Nanobody design against a PemK/MazF family toxin

The target is a type II toxin-antitoxin system PemK/MazF family toxin from Alphaproteobacteria.

Target sequence: MTERPAPPLPEPGDLWDYPYLWAWQAERGEEEGRKNRPCAVALAVRKHQGQTEVILLPVTSQQPPAERSCVEVPEIERKRAGLDELIRLWVICDEFNADLPEQSYYFEPHGRLGAFSRSFTKILQSALAKAIRSRRAITINRR

Starting nanobody: QVQLVESGGGLVQPGRSLRLSCAASGYKGFIYLMAWYRQAPGKQRELVASITYNGDAYYADSVKGRFTISRDNGKNTVYLQMNSLKPEDTAVYYCNVNRDNYWGQGTQVTVSS

Here is the predicted structure of the unmutated complex.
Amino acid sequence: MTERPAPPLPEPGDLWDYPYLWAWQAERGEEEGRKNRPCAVALAVRKHQGQTEVILLPVTSQQPPAERSCVEVPEIERKRAGLDELIRLWVICDEFNADLPEQSYYFEPHGRLGAFSRSFTKILQSALAKAIRSRRAITINRR
Amino acid sequence: QVQLVESGGGLVQPGRSLRLSCAASGYKGFIYLMAWYRQAPGKQRELVASITYNGDAYYADSVKGRFTISRDNGKNTVYLQMNSLKPEDTAVYYCNVNRDNYWGQGTQVTVSS
């Protein structure tokens, strides 16, 4: 029998159940997400104080308007990640929540839902990076 | 719009079994997580068990080994098989979807001699 590892911190490619705060909600002064949704971890970066900062992209079943930066989740990735493979899904890549899971009130202890492949995670990272470089990405800090 | 209908509760003697079910309807979006919570009189609602779309289950320590959660994705229905019931399992049991703040009326489980 292999030893069971301790649950790790969120890693790039993970899907987590998370109370995502949309940019439009934050603009209105809301501080809490209205509901949980699957969120993809695009990046996990170690900070100087020993905390990990994660960048979370929301998954949606509502087709985004054409002007939004997003990536449709292929069927094989929906199956791999434990999402409903019969429903079209998109990852929004022109806004994100930034959080510190070691001290966050928003991460559920058992909130990991699954993971995308390494290659699809890189596609998400590239789309996010493009949105950031073009100054089209909106940051919503949850810390 | 969201309706959560719990059923299967009842009065049983310690050591007996019950099977709860809950059908979810009217939910906008997909249901990626289903769960059972319970609330005893004078206590806060607590998570009993949860299950992901792929069937990965979590159980509270107090019920681990005695309760089994399952789901039917085609019917948006979650089940809780409760074996070896104890008086401390007495509570109103509620189902939940996606950890959203929508709750049904619940189903009463009473375990008493």

Structures and outcomes here are computed, not measured: each variant is judged by how a structure prediction model rates its interface with the target. Residues are numbered sequentially along each chain as shown, not by an antibody scheme.

1. For the binder in complex with the target, the variant with valine in place of Asn54, in CDR2, is a predicted affinity-reducing change. In the starting design, Asn54 rests against the target's Gly82. The model cannot place Val54 reliably, so the contacts do not explain the drop. The starting design remains the incumbent.

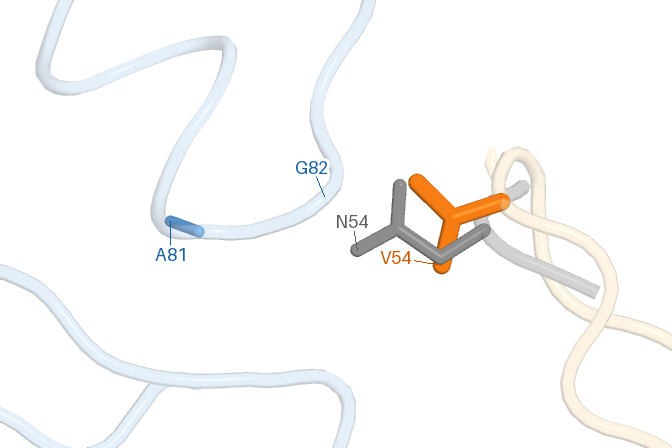
Valine (orange) in place of the binder's Asn54 (gray), with the target's Ala81 and Gly82 in blue. The close-ups each come from a single predicted structure, whose polar contacts are dashed; the text counts only contacts that most of the models share.

2. For leucine in place of Asn54, the model expects binding to rise. Leu54 keeps the contact with the target's Gly82, while the binder's Asp100 loses its contact with the target's Lys35. Valine is apolar too, so losing polarity cannot be the whole story; leucine's greater length may help it cover this surface. This design becomes the incumbent.

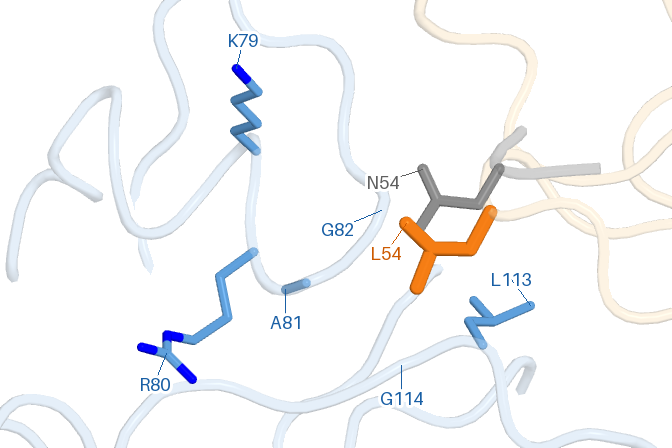
Leucine in place of the binder's Asn54, with the target's Lys79, Arg80, Ala81, Gly82, Leu113 and Gly114.

3. Introduced into this binder, isoleucine in place of Tyr32, in CDR1, is a large predicted setback for binding. Tyr32 hydrogen-bonds to the target's Asp17 and to the backbone of its Asn36, and lies against Asp17, Arg37, Pro38 and Leu113. Ile32 has no dependable predicted position. It also has neither a hydroxyl nor an aromatic ring, which probably matters at such a mixed polar and apolar site. The incumbent stays.

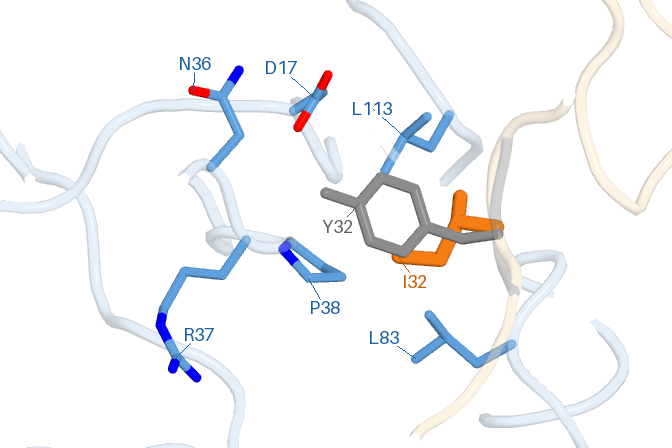
Isoleucine in place of the binder's Tyr32, laid onto the earlier design's pose, with the target's Asp17, Asn36, Arg37, Pro38, Leu83 and Leu113.

4. Phenylalanine in place of Tyr32 leaves the predicted hold of the binder on the target, versus the incumbent, much looser. Phenylalanine keeps the ring and lacks only the hydroxyl, so the lost hydrogen bonds to the target's Asp17 and Asn36 backbone are a likely cause. The new side chain's placement is uncertain, however, so its remaining contacts cannot be read. The incumbent stays.

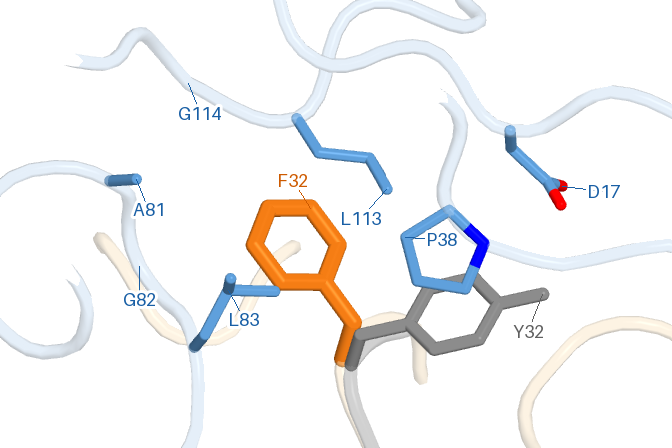
Phenylalanine in place of the binder's Tyr32, laid onto the earlier design's pose, with the target's Asp17, Pro38, Ala81, Gly82, Leu83, Leu113 and Gly114.

5. The interface with the target after arginine replaces Tyr53, in CDR2, is predicted to be far more stable. Tyr53 touches only the target's Gly82 in the incumbent; Arg53 reaches Gly82, Leu83 and Asp84. The binder's Leu33 also gains a contact with the target's Leu113. A positive side chain beside the acidic Asp84 is a plausible source of the gain, though no salt bridge is predicted. This design becomes the incumbent.

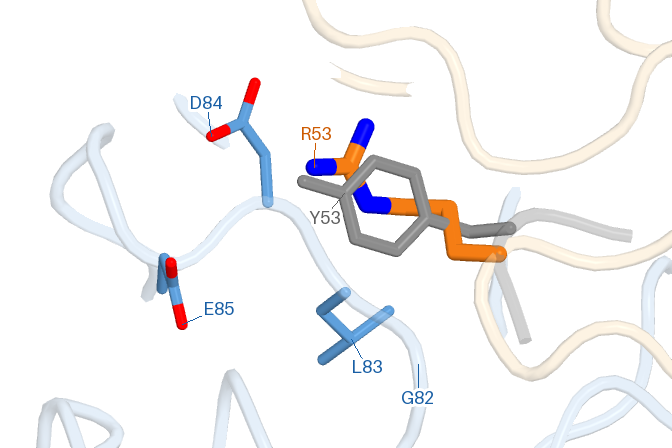
Arginine in place of the binder's Tyr53, with the target's Gly82, Leu83, Asp84 and Glu85.

6. For the binder in complex with the target, the variant with lysine in place of Arg99, in CDR3, is a predicted affinity-neutral change. Arg99 forms a salt bridge with the target's Asp17 and lies against its Glu108; Lys99 forms its salt bridge with Glu108 instead. Both side chains are positive and both partners are acidic, which probably explains the even result. The incumbent stays.

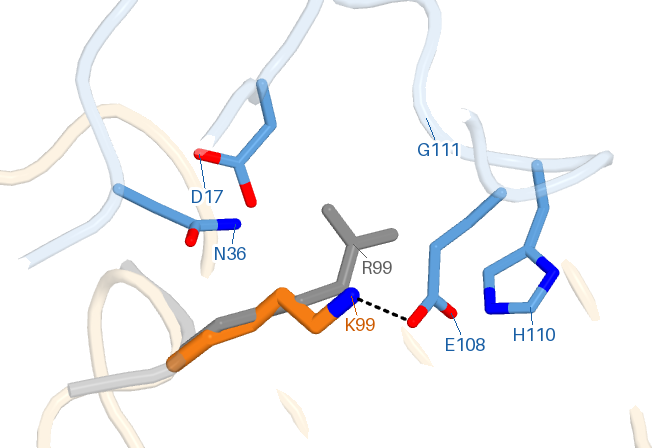
Lysine in place of the binder's Arg99, with the target's Asp17, Asn36, Glu108, His110 and Gly111.

7. For leucine in place of Arg99, the model expects binding to fall. Leu99 still touches the target's Asp17 and Glu108, but the salt bridge to Asp17 is gone. Nearby, the binder's Tyr32 loses its hydrogen bond to Asp17 and gains a contact with Leu83, while Phe30 loses Pro38 and Leu89. An apolar side chain offers these acidic residues neither charge nor a hydrogen bond, a likely reason for the loss. The incumbent stays.

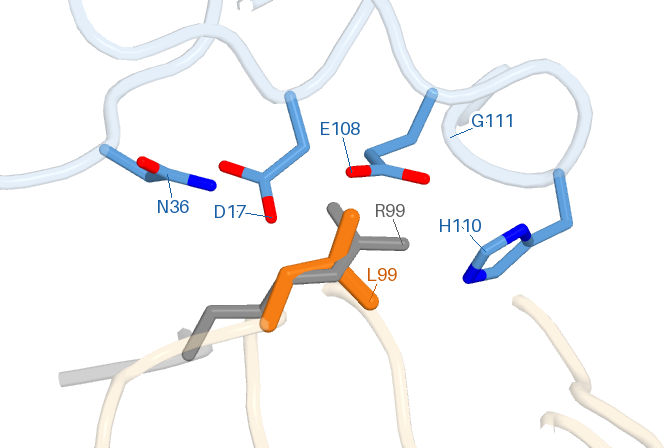
Leucine in place of the binder's Arg99, with the target's Asp17, Asn36, Glu108, His110 and Gly111.

8. Introduced into this binder, asparagine in place of Tyr32 is a large predicted setback for binding. Asn32 keeps contact with the target's Pro38 and Leu113 but loses Tyr32's hydrogen bonds and its contacts with Asp17 and Arg37. Two new hydrogen bonds appear, from the binder's Asn98 backbone to the target's Asn36 and from the Arg99 side chain to the backbone of Asp17. They evidently do not compensate; asparagine is polar but smaller and has no ring. The incumbent stays.

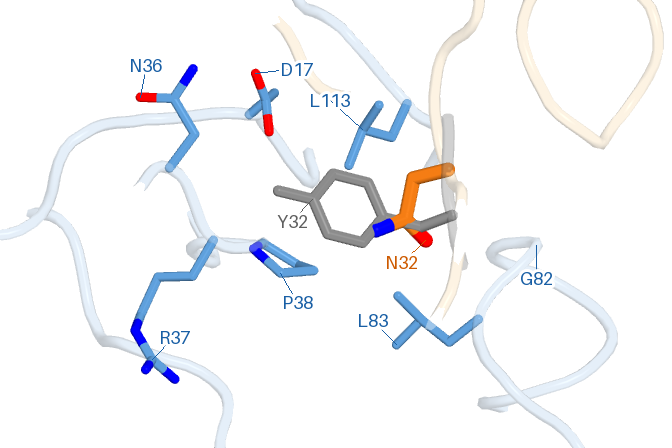
Asparagine in place of the binder's Tyr32, with the target's Asp17, Asn36, Arg37, Pro38, Gly82, Leu83 and Leu113.

9. This design combines aspartate in place of Gly29, in CDR1, with serine in place of Arg99. Together they leave the predicted hold of the binder on the target, versus the incumbent, tighter. Gly29 has no steady contact; Asp29 forms a salt bridge with the target's Lys35 and a hydrogen bond to Ser61. Ser99 gives up the salt bridge with Asp17 but hydrogen-bonds to it and touches Asn36. The binder's Leu33 also gains a contact with Asp17. The new charge pairing with Lys35 may contribute, but the two replacements are not separated, so neither can be credited. This design becomes the incumbent.

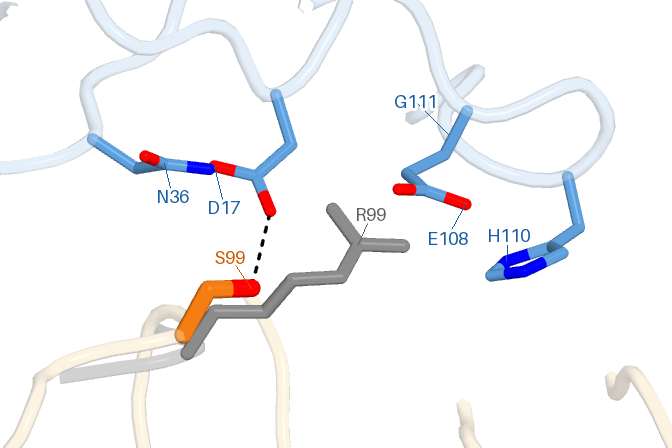
Serine in place of the binder's Arg99, with the target's Asp17, Asn36, Glu108, His110 and Gly111.

10. The interface with the target after glycine replaces Asp100, in CDR3, is predicted to be about as stable as before. Asp100 makes only marginal contact with the target's Lys35, and Gly100 makes none that lasts. There is probably little to lose here, since Asp29 already pairs with Lys35. The incumbent stays.

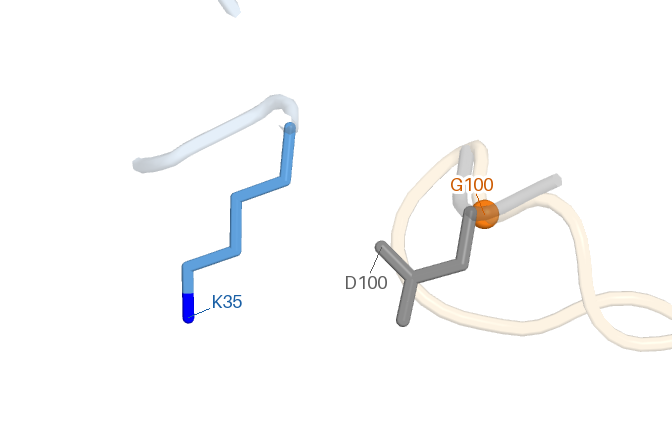
Glycine in place of the binder's Asp100, with the target's Lys35.

11. For the binder in complex with the target, the variant with alanine in place of Tyr32 is a strongly affinity-reducing change by prediction. Tyr32 now hydrogen-bonds to the target's Asp17 and to the backbone of both Asn36 and Arg37; Ala32 keeps only a contact with Leu113. The binder's Asp29 gains a salt bridge with Arg37, and Asp100 a hydrogen bond to the Asn36 backbone, without making up the predicted loss. Alanine is probably too small to replace what tyrosine provides. The incumbent stays.

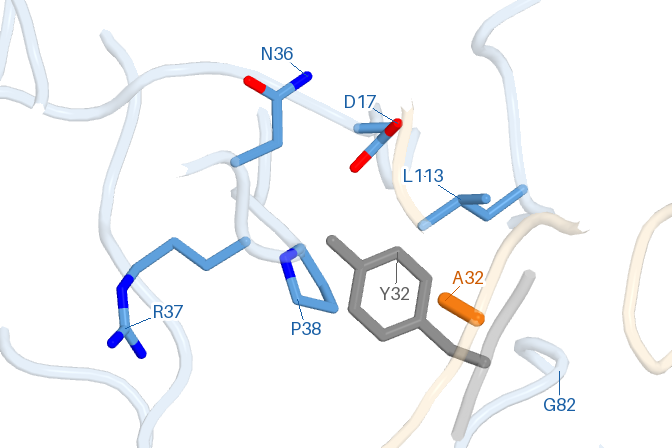
Alanine in place of the binder's Tyr32, with the target's Asp17, Asn36, Arg37, Pro38, Gly82 and Leu113.

12. For leucine in place of Tyr32, the model expects binding to fall sharply. Leu32 touches the target's Pro38, Leu83 and Leu113 but makes no hydrogen bonds, and the binder's Phe30 loses Leu83, Asp84 and Ile87. Apolar bulk alone therefore seems insufficient at this position. The incumbent stays.

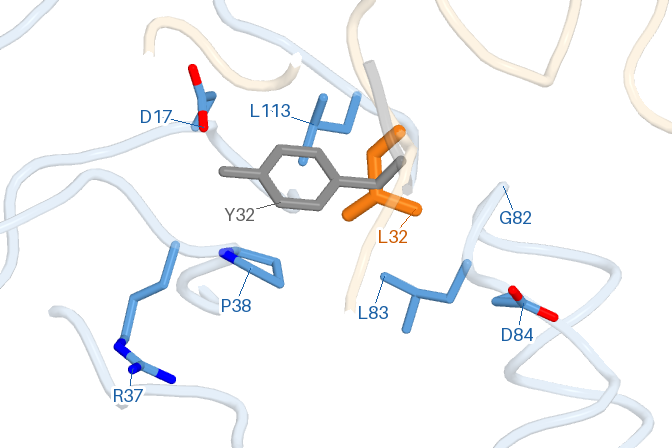
Leucine in place of the binder's Tyr32, with the target's Asp17, Arg37, Pro38, Gly82, Leu83, Asp84 and Leu113.

13. Introduced into this binder, tyrosine in place of Arg53 is a large predicted setback for binding. This restores the starting residue within the current incumbent. Tyr53 touches only the target's Gly82, losing Leu83 and Asp84, and the binder's Phe30 loses Ile87. Losing the positive charge near Asp84 is a plausible reason. The incumbent stays.

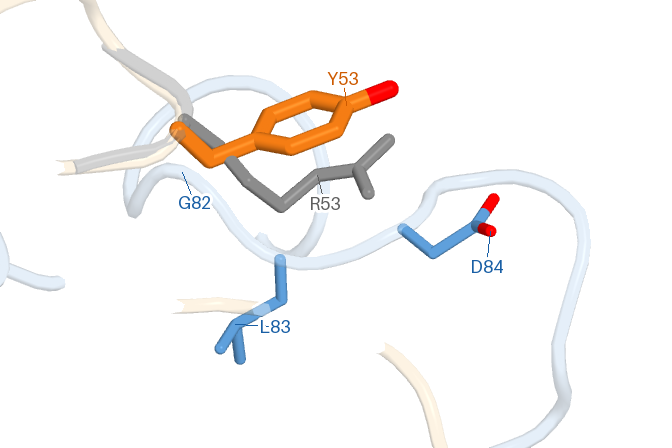
Tyrosine in place of the binder's Arg53, with the target's Gly82, Leu83 and Asp84.

14. Phenylalanine in place of Arg53 leaves the predicted hold of the binder on the target, versus the incumbent, much looser. Phe53 also keeps only Gly82. The binder's Phe30 loses the target's Pro38, Ile87 and Leu89, while Leu47 gains His110, Leu54 gains Ala81 and Tyr58 gains Pro109. As with tyrosine, an uncharged aromatic ring probably cannot replace arginine beside Asp84. The incumbent stays.

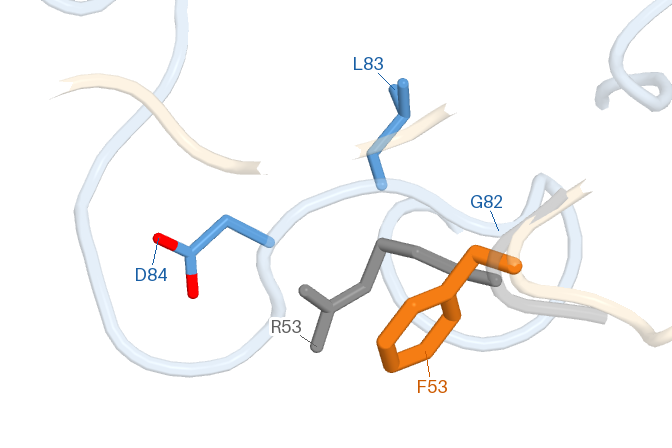
Phenylalanine in place of the binder's Arg53, with the target's Gly82, Leu83 and Asp84.

15. The interface with the target after methionine replaces Phe30, in CDR1, is predicted to be about as stable as before. Phe30 lies against the target's Pro38, Leu83, Asp84, Ile87 and Leu89; Met30 keeps only Pro38 and Leu89. The binder's Tyr32 also loses its hydrogen bond to the Asn36 backbone. With fewer contacts and no predicted penalty, the even result is not explained by what the model shows at the interface. The incumbent stays.

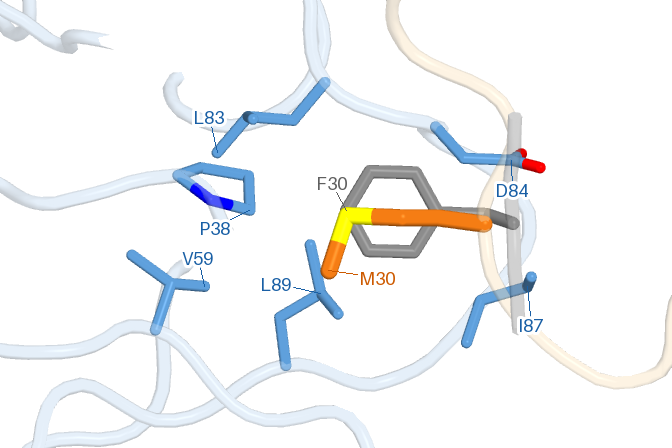
Methionine in place of the binder's Phe30, with the target's Pro38, Val59, Leu83, Asp84, Ile87 and Leu89.

16. For the binder in complex with the target, the variant with phenylalanine in place of Tyr32, now tried in the current incumbent, is a predicted affinity-reducing change. Phe32 retains the contacts with the target's Asp17, Arg37, Pro38 and Leu113, but all of Tyr32's hydrogen bonds disappear. With the ring still in place, the missing hydroxyl is the likely reason. The incumbent stays.

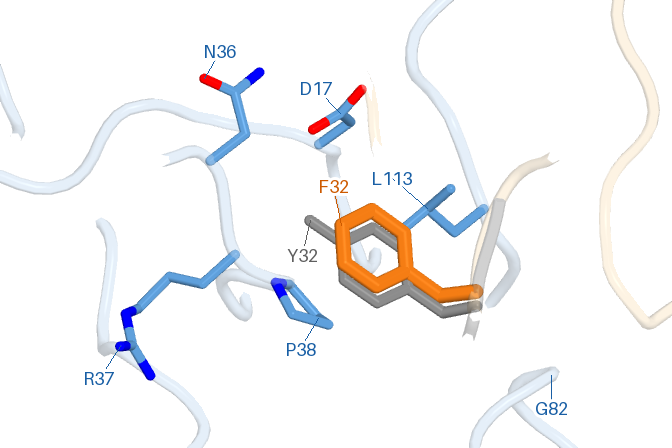
Phenylalanine in place of the binder's Tyr32, with the target's Asp17, Asn36, Arg37, Pro38, Gly82 and Leu113.

17. For tyrosine in place of Thr52, in CDR2, the model expects binding to fall sharply. Thr52 touches only the target's Leu113, whereas Tyr52 hydrogen-bonds to Asp17 and touches Asp17, Gly111 and Leu113. Meanwhile, the binder's Tyr32 loses its hydrogen bond to the Arg37 backbone, and Leu33 loses both Asp17 and Leu113. The bulkier side chain probably disturbs its neighbors more than its own contacts repay. The incumbent stays.

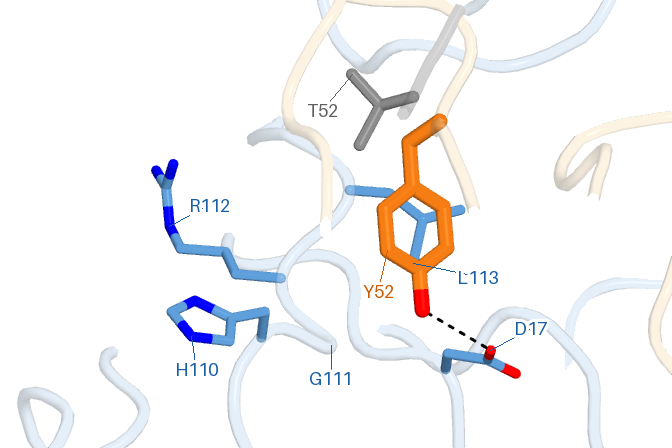
Tyrosine in place of the binder's Thr52, with the target's Asp17, His110, Gly111, Arg112 and Leu113.

The overall best is the design from paragraph 9, carrying Asp29, Arg53, Leu54 and Ser99. It is predicted to bind far better than the starting nanobody, with a confidently modelled interface.

Final sequence: QVQLVESGGGLVQPGRSLRLSCAASGYKDFIYLMAWYRQAPGKQRELVASITRLGDAYYADSVKGRFTISRDNGKNTVYLQMNSLKPEDTAVYYCNVNSDNYWGQGTQVTVSS

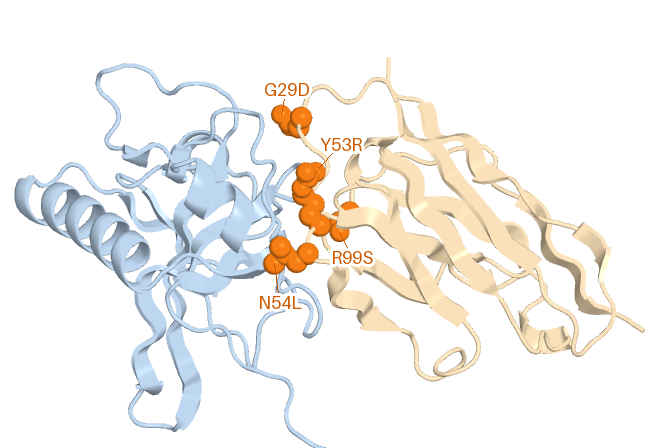
The whole final complex, with the target in pale blue, the binder in pale orange, and the side chains that differ from the start as orange spheres.

What this target wants from a binder

The predictions favor tyrosine at position 32 most consistently. It combines an aromatic ring, lying against the target's Pro38 and Leu113, with hydrogen bonds to Asp17 and the nearby backbone. Every substitute tried there is predicted to be worse, whether apolar, small or polar.

At position 53, they favor a long, positive side chain beside the target's Asp84; tyrosine and phenylalanine both lose much of the predicted strength. Position 54, against Gly82, favors leucine over asparagine, but valine does not share the benefit.

Position 99 faces acidic Asp17 and Glu108. Arginine and lysine are predicted to do equally well, and leucine worse. Serine appears only alongside Asp29, so the value of each remains open, although Asp29's pairing with the target's Lys35 makes chemical sense.

Position 30 accepts phenylalanine or methionine against a largely apolar patch, and position 100 tolerates glycine. At position 52, threonine is favored over bulky tyrosine. Leu33 and Tyr58 also touch the target in the final model, but no replacement tests them. Overall, the predictions advise against giving up Tyr32's hydroxyl, removing the charge at position 53, or crowding position 52.